# Nanobody mutations against a tetratricopeptide repeat protein

The target was a tetratricopeptide repeat protein from Gammaproteobacteria.

Target sequence: FYRKGIGTDQNDDLAFEWCKKAANKGSESAQYALGNMYLNGVGVKQDISESQLWFKESCDNGFDFACSKVDKK

Starting nanobody, numbered sequentially along the chain: QVQLQESGGGLVQAGGSLRLSCAASGSFSRIYGGGWYRQAPGKLRELVAAIQNPTFIIYADSVKGRFTISRDNAKNTVYLQMNSLKAEDTAVYYCNALEVTEEGVRFYWGQGTQVTVSS

Co-folded model of the target and the binder:
Amino acid sequence: FYRKGIGTDQNDDLAFEWCKKAANKGSESAQYALGNMYLNGVGVKQDISESQLWFKESCDNGFDFACSKVDKK
Amino acid sequence: QVQLQESGGGLVQAGGSLRLSCAASGSFSRIYGGGWYRQAPGKLRELVAAIQNPTFIIYADSVKGRFTISRDNAKNTVYLQMNSLKAEDTAVYYCNALEVTEEGVRFYWGQGTQVTVSS
């Protein structure tokens, strides 16, 4: 669920870049956001496998919202 | 829903300082962080600074050492202190925020505030 501002595709790309930088630095909240962006194809081509990897990383770092997104087998 | 309001822009001489504020209001669960972007005429919007918490901050190389981003969670406000301003800092500055929920994430953008640096 995304709210659009000025320059819709540019805004998604900028949001993805911001989340990607923070996620790579270990931010569990940004890792959860990045997982959602890959899941929904926001600012990046949809990639369910990449989404699952980021949700797992976020969950392993203690972000409880992400734990419910990780496939449980 | 979340509304973002930028303030603090204006006209300033080169070498001067401005402090931008981005206040979040409305109904929201949790704002995980915020950021500042800028767009000069005829250019693409670029990241200036982003903050999740006091130990997780990102700056564009062009503003490092001159700009400082900070956050007051009690006021749901993100600040950008801009020092040693240069003409090339002239742009419309936009704040954004990320709301995190169990259902997913939401991105919010402000309408922008003009910063003009005269030489």
């Amino acid at each position: 669920f995304y709210r659009k501002g000025i320059g819709t595709d540019q805004n998604d790309d900028l949001a993805f870049e911001w989340c990607k930088k923070a996620a790579n630095k270990g931010s569990e909240s940004a890792q959860y956001a990045l997982g959602n962006m890959y899941l929904n194809g926001v600012g990046v081509k949809q990639d369910i496998s990449e989404s699952q990897l980021w949700f797992k990383e976020s969950c392993d770092n203690g972000f409880d919202f992400a734990c419910s997104k990780v496939d449980k087998k | 829903q979340v509304q973002l309001q930028e303030s603090g822009g204006g006209l300033v001489q080169a070498g001067g300082s401005l402090r931008l504020s981005c206040a979040a209001s409305g109904s929201f669960s949790r704002i995980y962080g915020g950021g500042w972007y800028r767009q000069a005429p005829g250019k693409l919007r670029e990241l200036v600074a982003a903050i999740q918490n006091p130990t997780f901050i990102i700056y564009a190389d062009s503003v490092k050492g001159r700009f400082t981003i900070s956050r007051d969670n009690a006021k749901n406000t993100v600040y950008l202190q801009m020092n040693s301003l240069k003409a090339e800092d002239t742009a419309v500055y936009y704040c954004n925020a990320l709301e995190v929920t169990e259902e997913g994430v939401r991105f919010y953008w402000g309408q922008g505030t003009q910063v003009t640096v005269s030489s």

All structures and outcomes here were computed, so statements about binding describe predicted interface quality and were not checked by experiment.

## F107->I

In the starting design, the first reference, CDR3 residue F107 lay against the target's helical residues A15, C19 and M37. Replacing it with isoleucine gave a predicted loss, and the mutation was dropped. The variant could not be placed confidently on the target. A shorter, branched side chain may have been unable to fill this nonpolar patch as the ring did.

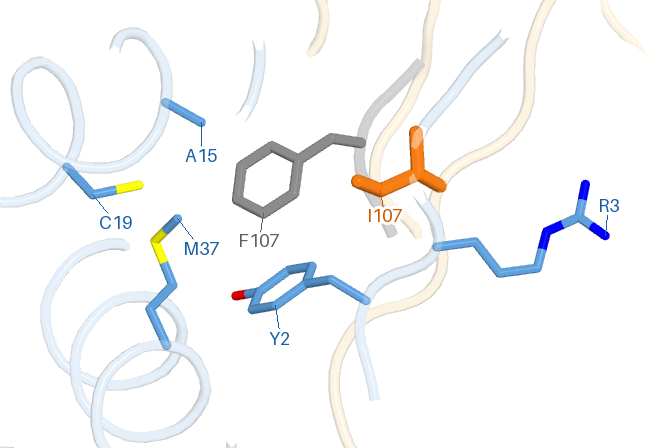
F107->I near target A15, C19 and M37, with the old side chain gray, the new one orange and target residues blue. Here and below, any dashes link polar atoms that lie close in one sampled model; some don't hold up in repeat predictions, and the text doesn't count them.

## F56->Q and G104->S

F56 in CDR2 touched target A22, K25, G26 and S27, while G104 in CDR3 made a backbone hydrogen bond to target Y32. Predicted affinity was about the same with both mutated, so the reference stayed. The pose shifted: Q56 met S27 and hydrogen-bonded to the G26 backbone, and S104 had no consistent contact. The new bond may have offset the lost interactions.

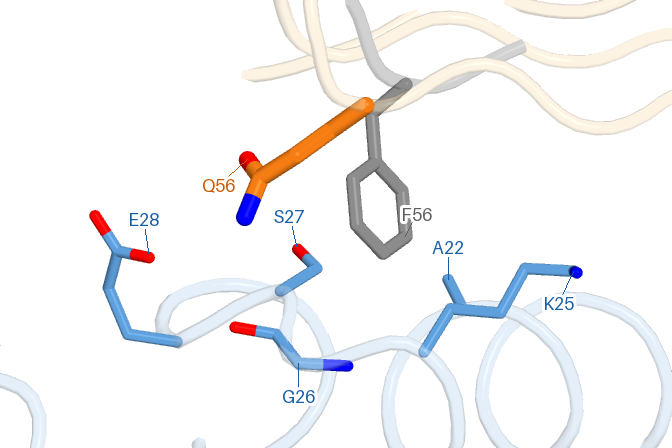
F56->Q beside target A22, K25, G26 and S27.

## Q52->D

Q52 in CDR2 formed a hydrogen bond with S27, a target loop residue. Aspartate brought a predicted gain, and this variant became the reference. D52 bonded to both S27 and S29, and binder E102 added a backbone hydrogen bond with target K69. A short carboxylate is a good acceptor for serine hydroxyls, which probably suited this spot.

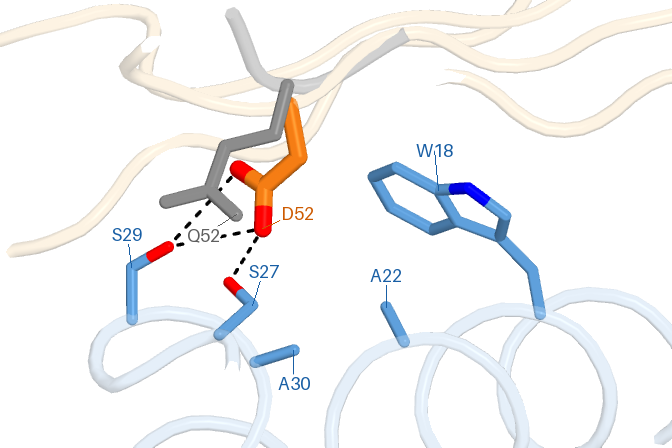
Q52->D with target S27, S29 and their neighbors.

## G104->R

In this reference, binder G104 only grazed target Y32 and N36. Arginine left predicted affinity essentially unchanged and was not kept. R104 was just as marginal a partner for those residues, suggesting that a side chain here had little to engage.

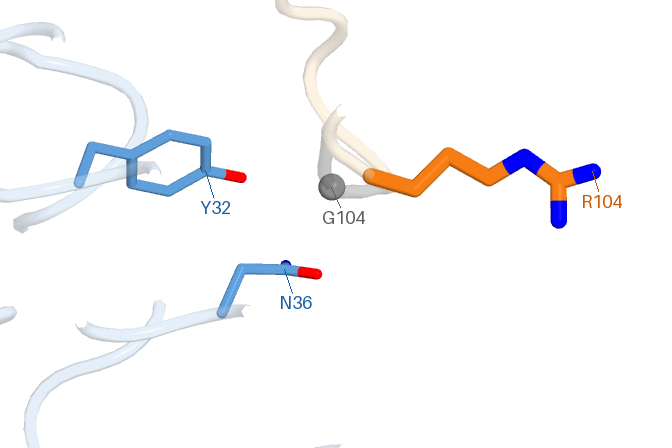
G104->R near target Y32 and N36.

## V100->A and T101->D

Within CDR3, V100 rested against target Y32, F63 and F65, and T101 made a backbone hydrogen bond to that same tyrosine. The pair produced a predicted gain and was carried forward. A100 touched only target Y32, and D101 preserved the backbone bond. Binder G104 regained its backbone bond to the tyrosine as E102 lost its own. The loop may have settled more comfortably, but the contacts did not explain the gain or single out either mutation.

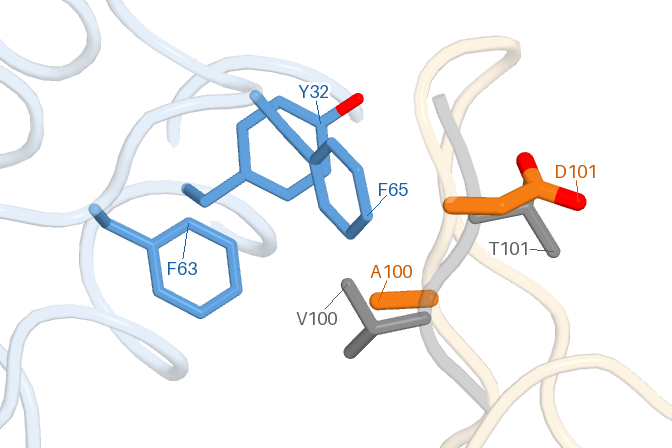
V100->A and T101->D with target Y32, F63 and F65.

## Y32->Q and D101->V

The binder's own Y32, in CDR1, contacted target S29 and F63, and D101 held its backbone bond to the target's Y32. Predicted affinity was lower for this variant, which was set aside. Both new residues kept those contacts. Binder A100 reached F63 and E102 recovered its bond to target Y32, but framework W109 left target L14. Losing an aromatic ring beside F63 could have mattered, as could losing the aspartate.

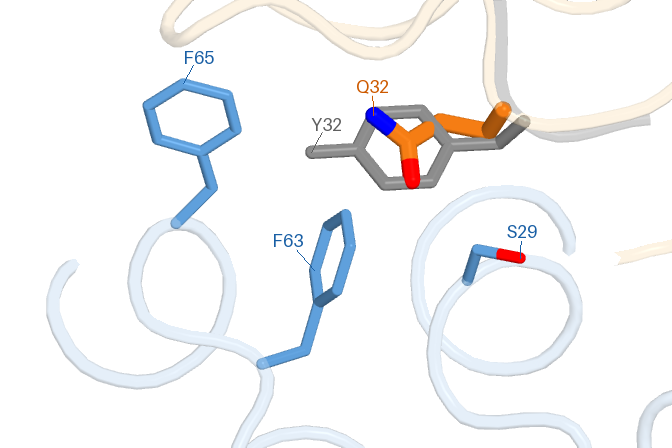
Binder Y32->Q beside target S29, F63 and F65.

## E102->P

E102 in CDR3 leaned on target F65 and had a backbone hydrogen bond with K69. Proline made no real difference to predicted affinity, and glutamate was retained. P102 kept both interactions and added a backbone bond to target Y32. The position seemed to contribute through its main chain and nonpolar atoms, with little need for charge.

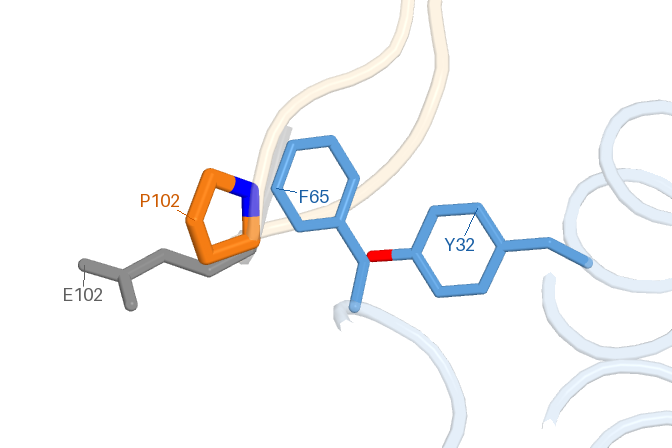
E102->P near target Y32 and F65.

## L98->M and F107->M

These CDR3 residues covered a hydrophobic stretch of the target, L98 at W18 and A33, and F107 at A15, C19 and M37. The double methionine variant was a predicted loss and was discarded. In a shifted pose, M98 had no stable partner and M107 reached only A15. Framework Y37 and R45 also lost their hydrogen bonds to target L14 and N11. Flexible methionines perhaps anchored the binder less well, in line with the F107->I result, though L98->M could have contributed.

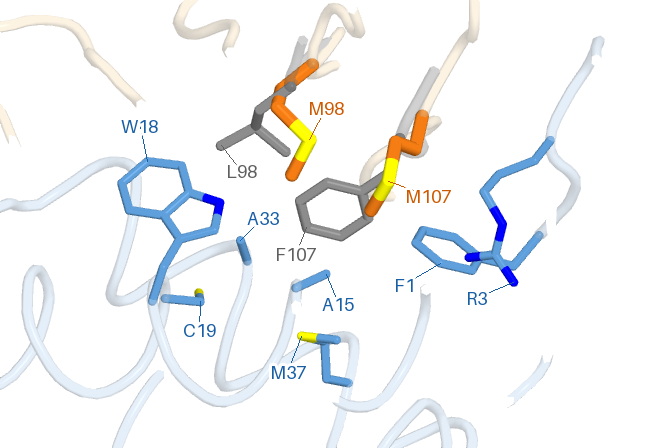
L98->M and F107->M among target A15, W18, C19, A33 and M37.

## Y32->M and V105->L

Binder Y32 lay against target S29 and F63, and V105 in CDR3 sat against target Y32, A33 and N36. A large predicted loss followed, leaving the reference in place. M32 kept the old contacts, while L105 retained A33 and N36 but not the tyrosine. Binder L98 came away from A33, I58 from K21, and Y37 lost its bond to the L14 backbone. The longer leucine may have pushed the surfaces apart, although its effect could not be separated from removal of the CDR1 ring.

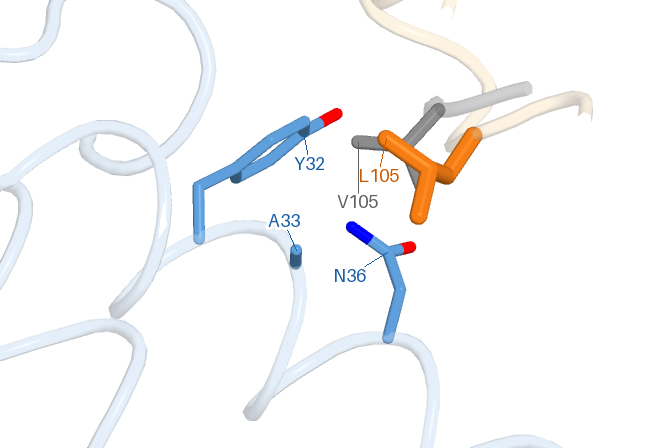
V105->L beside target Y32, A33 and N36.

## F56->V

By this stage, binder F56 touched only target K25. With valine, predicted affinity was higher, and the mutation joined the reference. V56 nestled against A22, K25 and S27, and binder I58 also reached K25. A compact nonpolar side chain probably let CDR2 sit closer to this helix end. The earlier glutamine, longer and polar, had brought no predicted gain alongside G104->S.

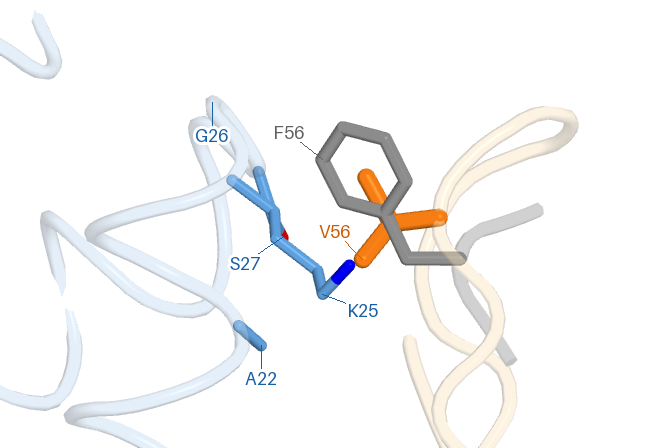
F56->V with target A22, K25, G26 and S27.

## P54->K

P54 in CDR2 had no lasting contact with the target. Lysine yielded a predicted gain and was adopted. K54 lay along target E28 and formed a salt bridge with it. Nearby, binder N53 gained a hydrogen bond to S29 and I57 a backbone bond to K25, while F107 lost a contact with W18. Charge pairing was the likely benefit, possibly helped by freeing the loop from proline's constraint.

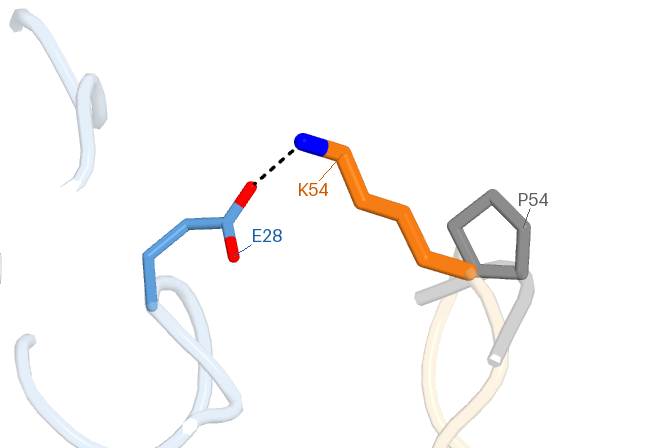
P54->K next to target E28.

## V105->N

Binder V105 still contacted target Y32, A33 and N36. Predicted affinity held roughly level with asparagine, so valine stayed. N105 kept A33 and hydrogen-bonded to N36 but no longer touched the tyrosine. The new polar bond may have compensated for the lost packing.

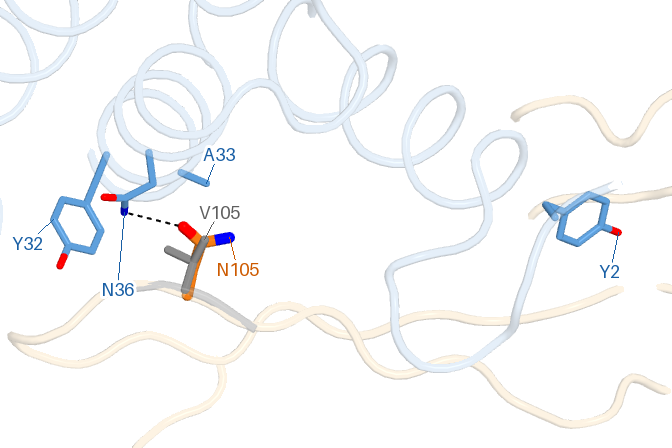
V105->N near target Y32, A33 and N36.

## E102->P with V56 and K54 present

Proline was tried again at binder E102, which still touched target F65 and bonded to K69 through the backbone. There was neither a clear predicted gain nor a loss, and the reference was unchanged. As before, P102 preserved these contacts and added a backbone bond to target Y32, again suggesting that the carboxylate was dispensable.

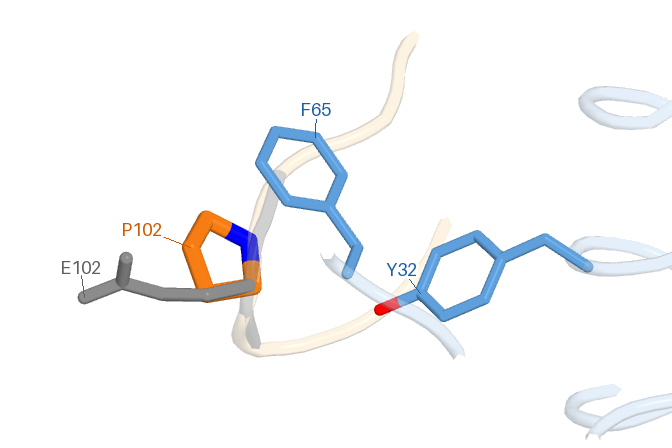
E102->P shown with target Y32 and F65.

## D52->Y

Binder D52 sat against target S27 and hydrogen-bonded to it. Tyrosine lowered predicted affinity and was not carried forward. Y52 contacted A22 and A30 instead, giving up the serine bond. Binder N53 gained a bond to E28, but L98 lost W18, and W109 traded L14 for A15. The ring was probably too bulky for a site where glutamine and aspartate had both found a polar partner.

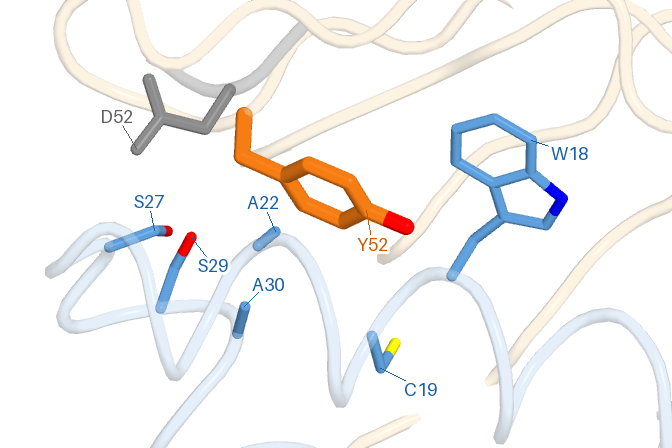
D52->Y among target A22, S27, S29 and A30.

## Y32->T and V105->L

Binder Y32 now touched target S29, F63 and F65, while V105 remained against target Y32, A33 and N36. Predicted affinity was far lower, and neither mutation was kept. T32 lost F65 but added a backbone bond to S29, and L105 retained valine's partners. Binder R30 even formed a salt bridge with target D64. However, L98 lost A33, F107 lost C19 and W109 lost L14, so the hydrophobic center seemed to loosen. Both large predicted losses combined L105 with removal of the CDR1 tyrosine, leaving the cause unresolved.

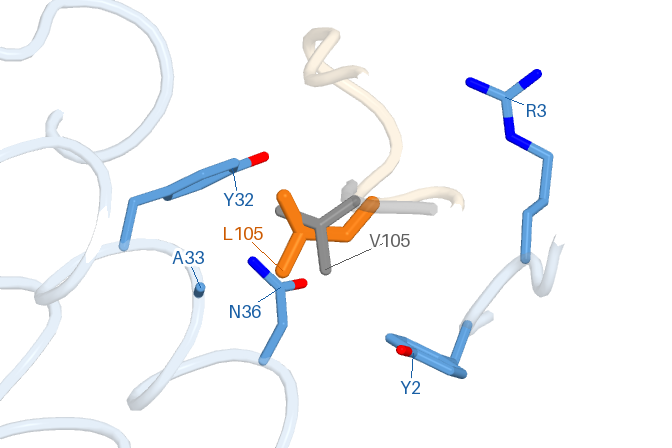
V105->L with target Y32, A33 and N36.

## N53->Y and I58->T

In CDR2, N53 hydrogen-bonded to target S29, and I58 lay against K21 and K25. Together the mutations gave a predicted gain and set a new reference. Y53 hydrogen-bonded to E28 and spread across E28, S29 and F63, while T58 touched only K21. Binder F107 regained W18, though D52 fitted less closely against S27 and V56 left A22. The tyrosine's broader contact was a plausible cause, but neither mutation was tested alone.

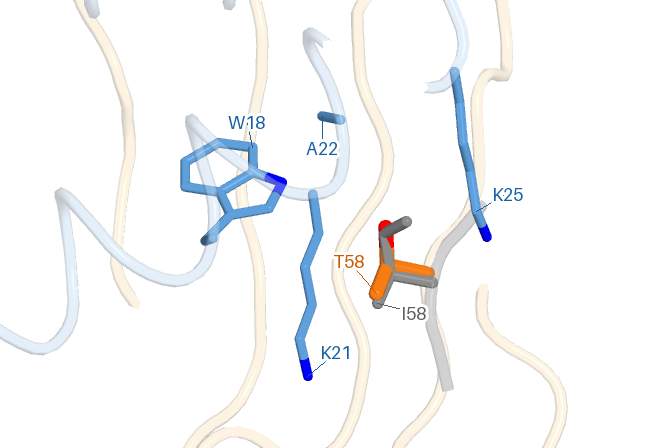
I58->T near target W18, K21, A22 and K25.

## What the predictions favored

The best design carried Q52->D, N53->Y, P54->K, F56->V, I58->T, V100->A and T101->D. Its interface was confidently modelled, and its predicted affinity was far higher than at the start.

Final sequence: QVQLQESGGGLVQAGGSLRLSCAASGSFSRIYGGGWYRQAPGKLRELVAAIDYKTVITYADSVKGRFTISRDNAKNTVYLQMNSLKAEDTAVYYCNALEADEEGVRFYWGQGTQVTVSS

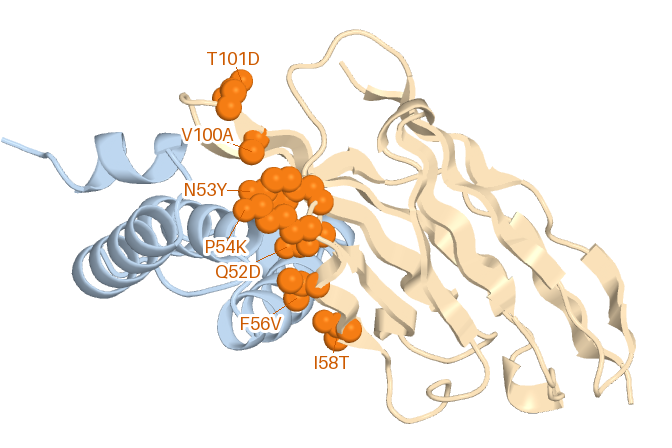
The final complex, with the target pale blue, the binder pale orange and side chains that differ from the start as orange spheres.

The predictions favored firm hydrophobic coverage of target A15, W18, C19, A33 and M37, supplied by the binder's aromatic F107 and aliphatic L98. Framework L47 and A50 helped cover W18, while Y37, R45 and W109 held target N11 and L14.

In CDR2, they favored a short acid at 52 for target S27, a positive charge at 54 for E28, and a compact nonpolar residue at 56 for K25 and S27. Tyrosine at 53, spanning E28, S29 and F63, was favored in combination with T58.

Around target Y32, F65 and K69, CDR3 relied largely on backbone hydrogen bonds. The A100 and D101 pair was preferred, 102 and 104 tolerated substitution, and 105 accepted valine or asparagine. The binder's Y32 lay over target S29, F63 and F65, and every variant replacing it was a predicted loss, though always with a second mutation.

The predictions argued against swapping the F107 ring for isoleucine, placing methionines at both 98 and 107, putting a bulky aromatic at 52, and combining leucine at 105 with loss of the CDR1 tyrosine.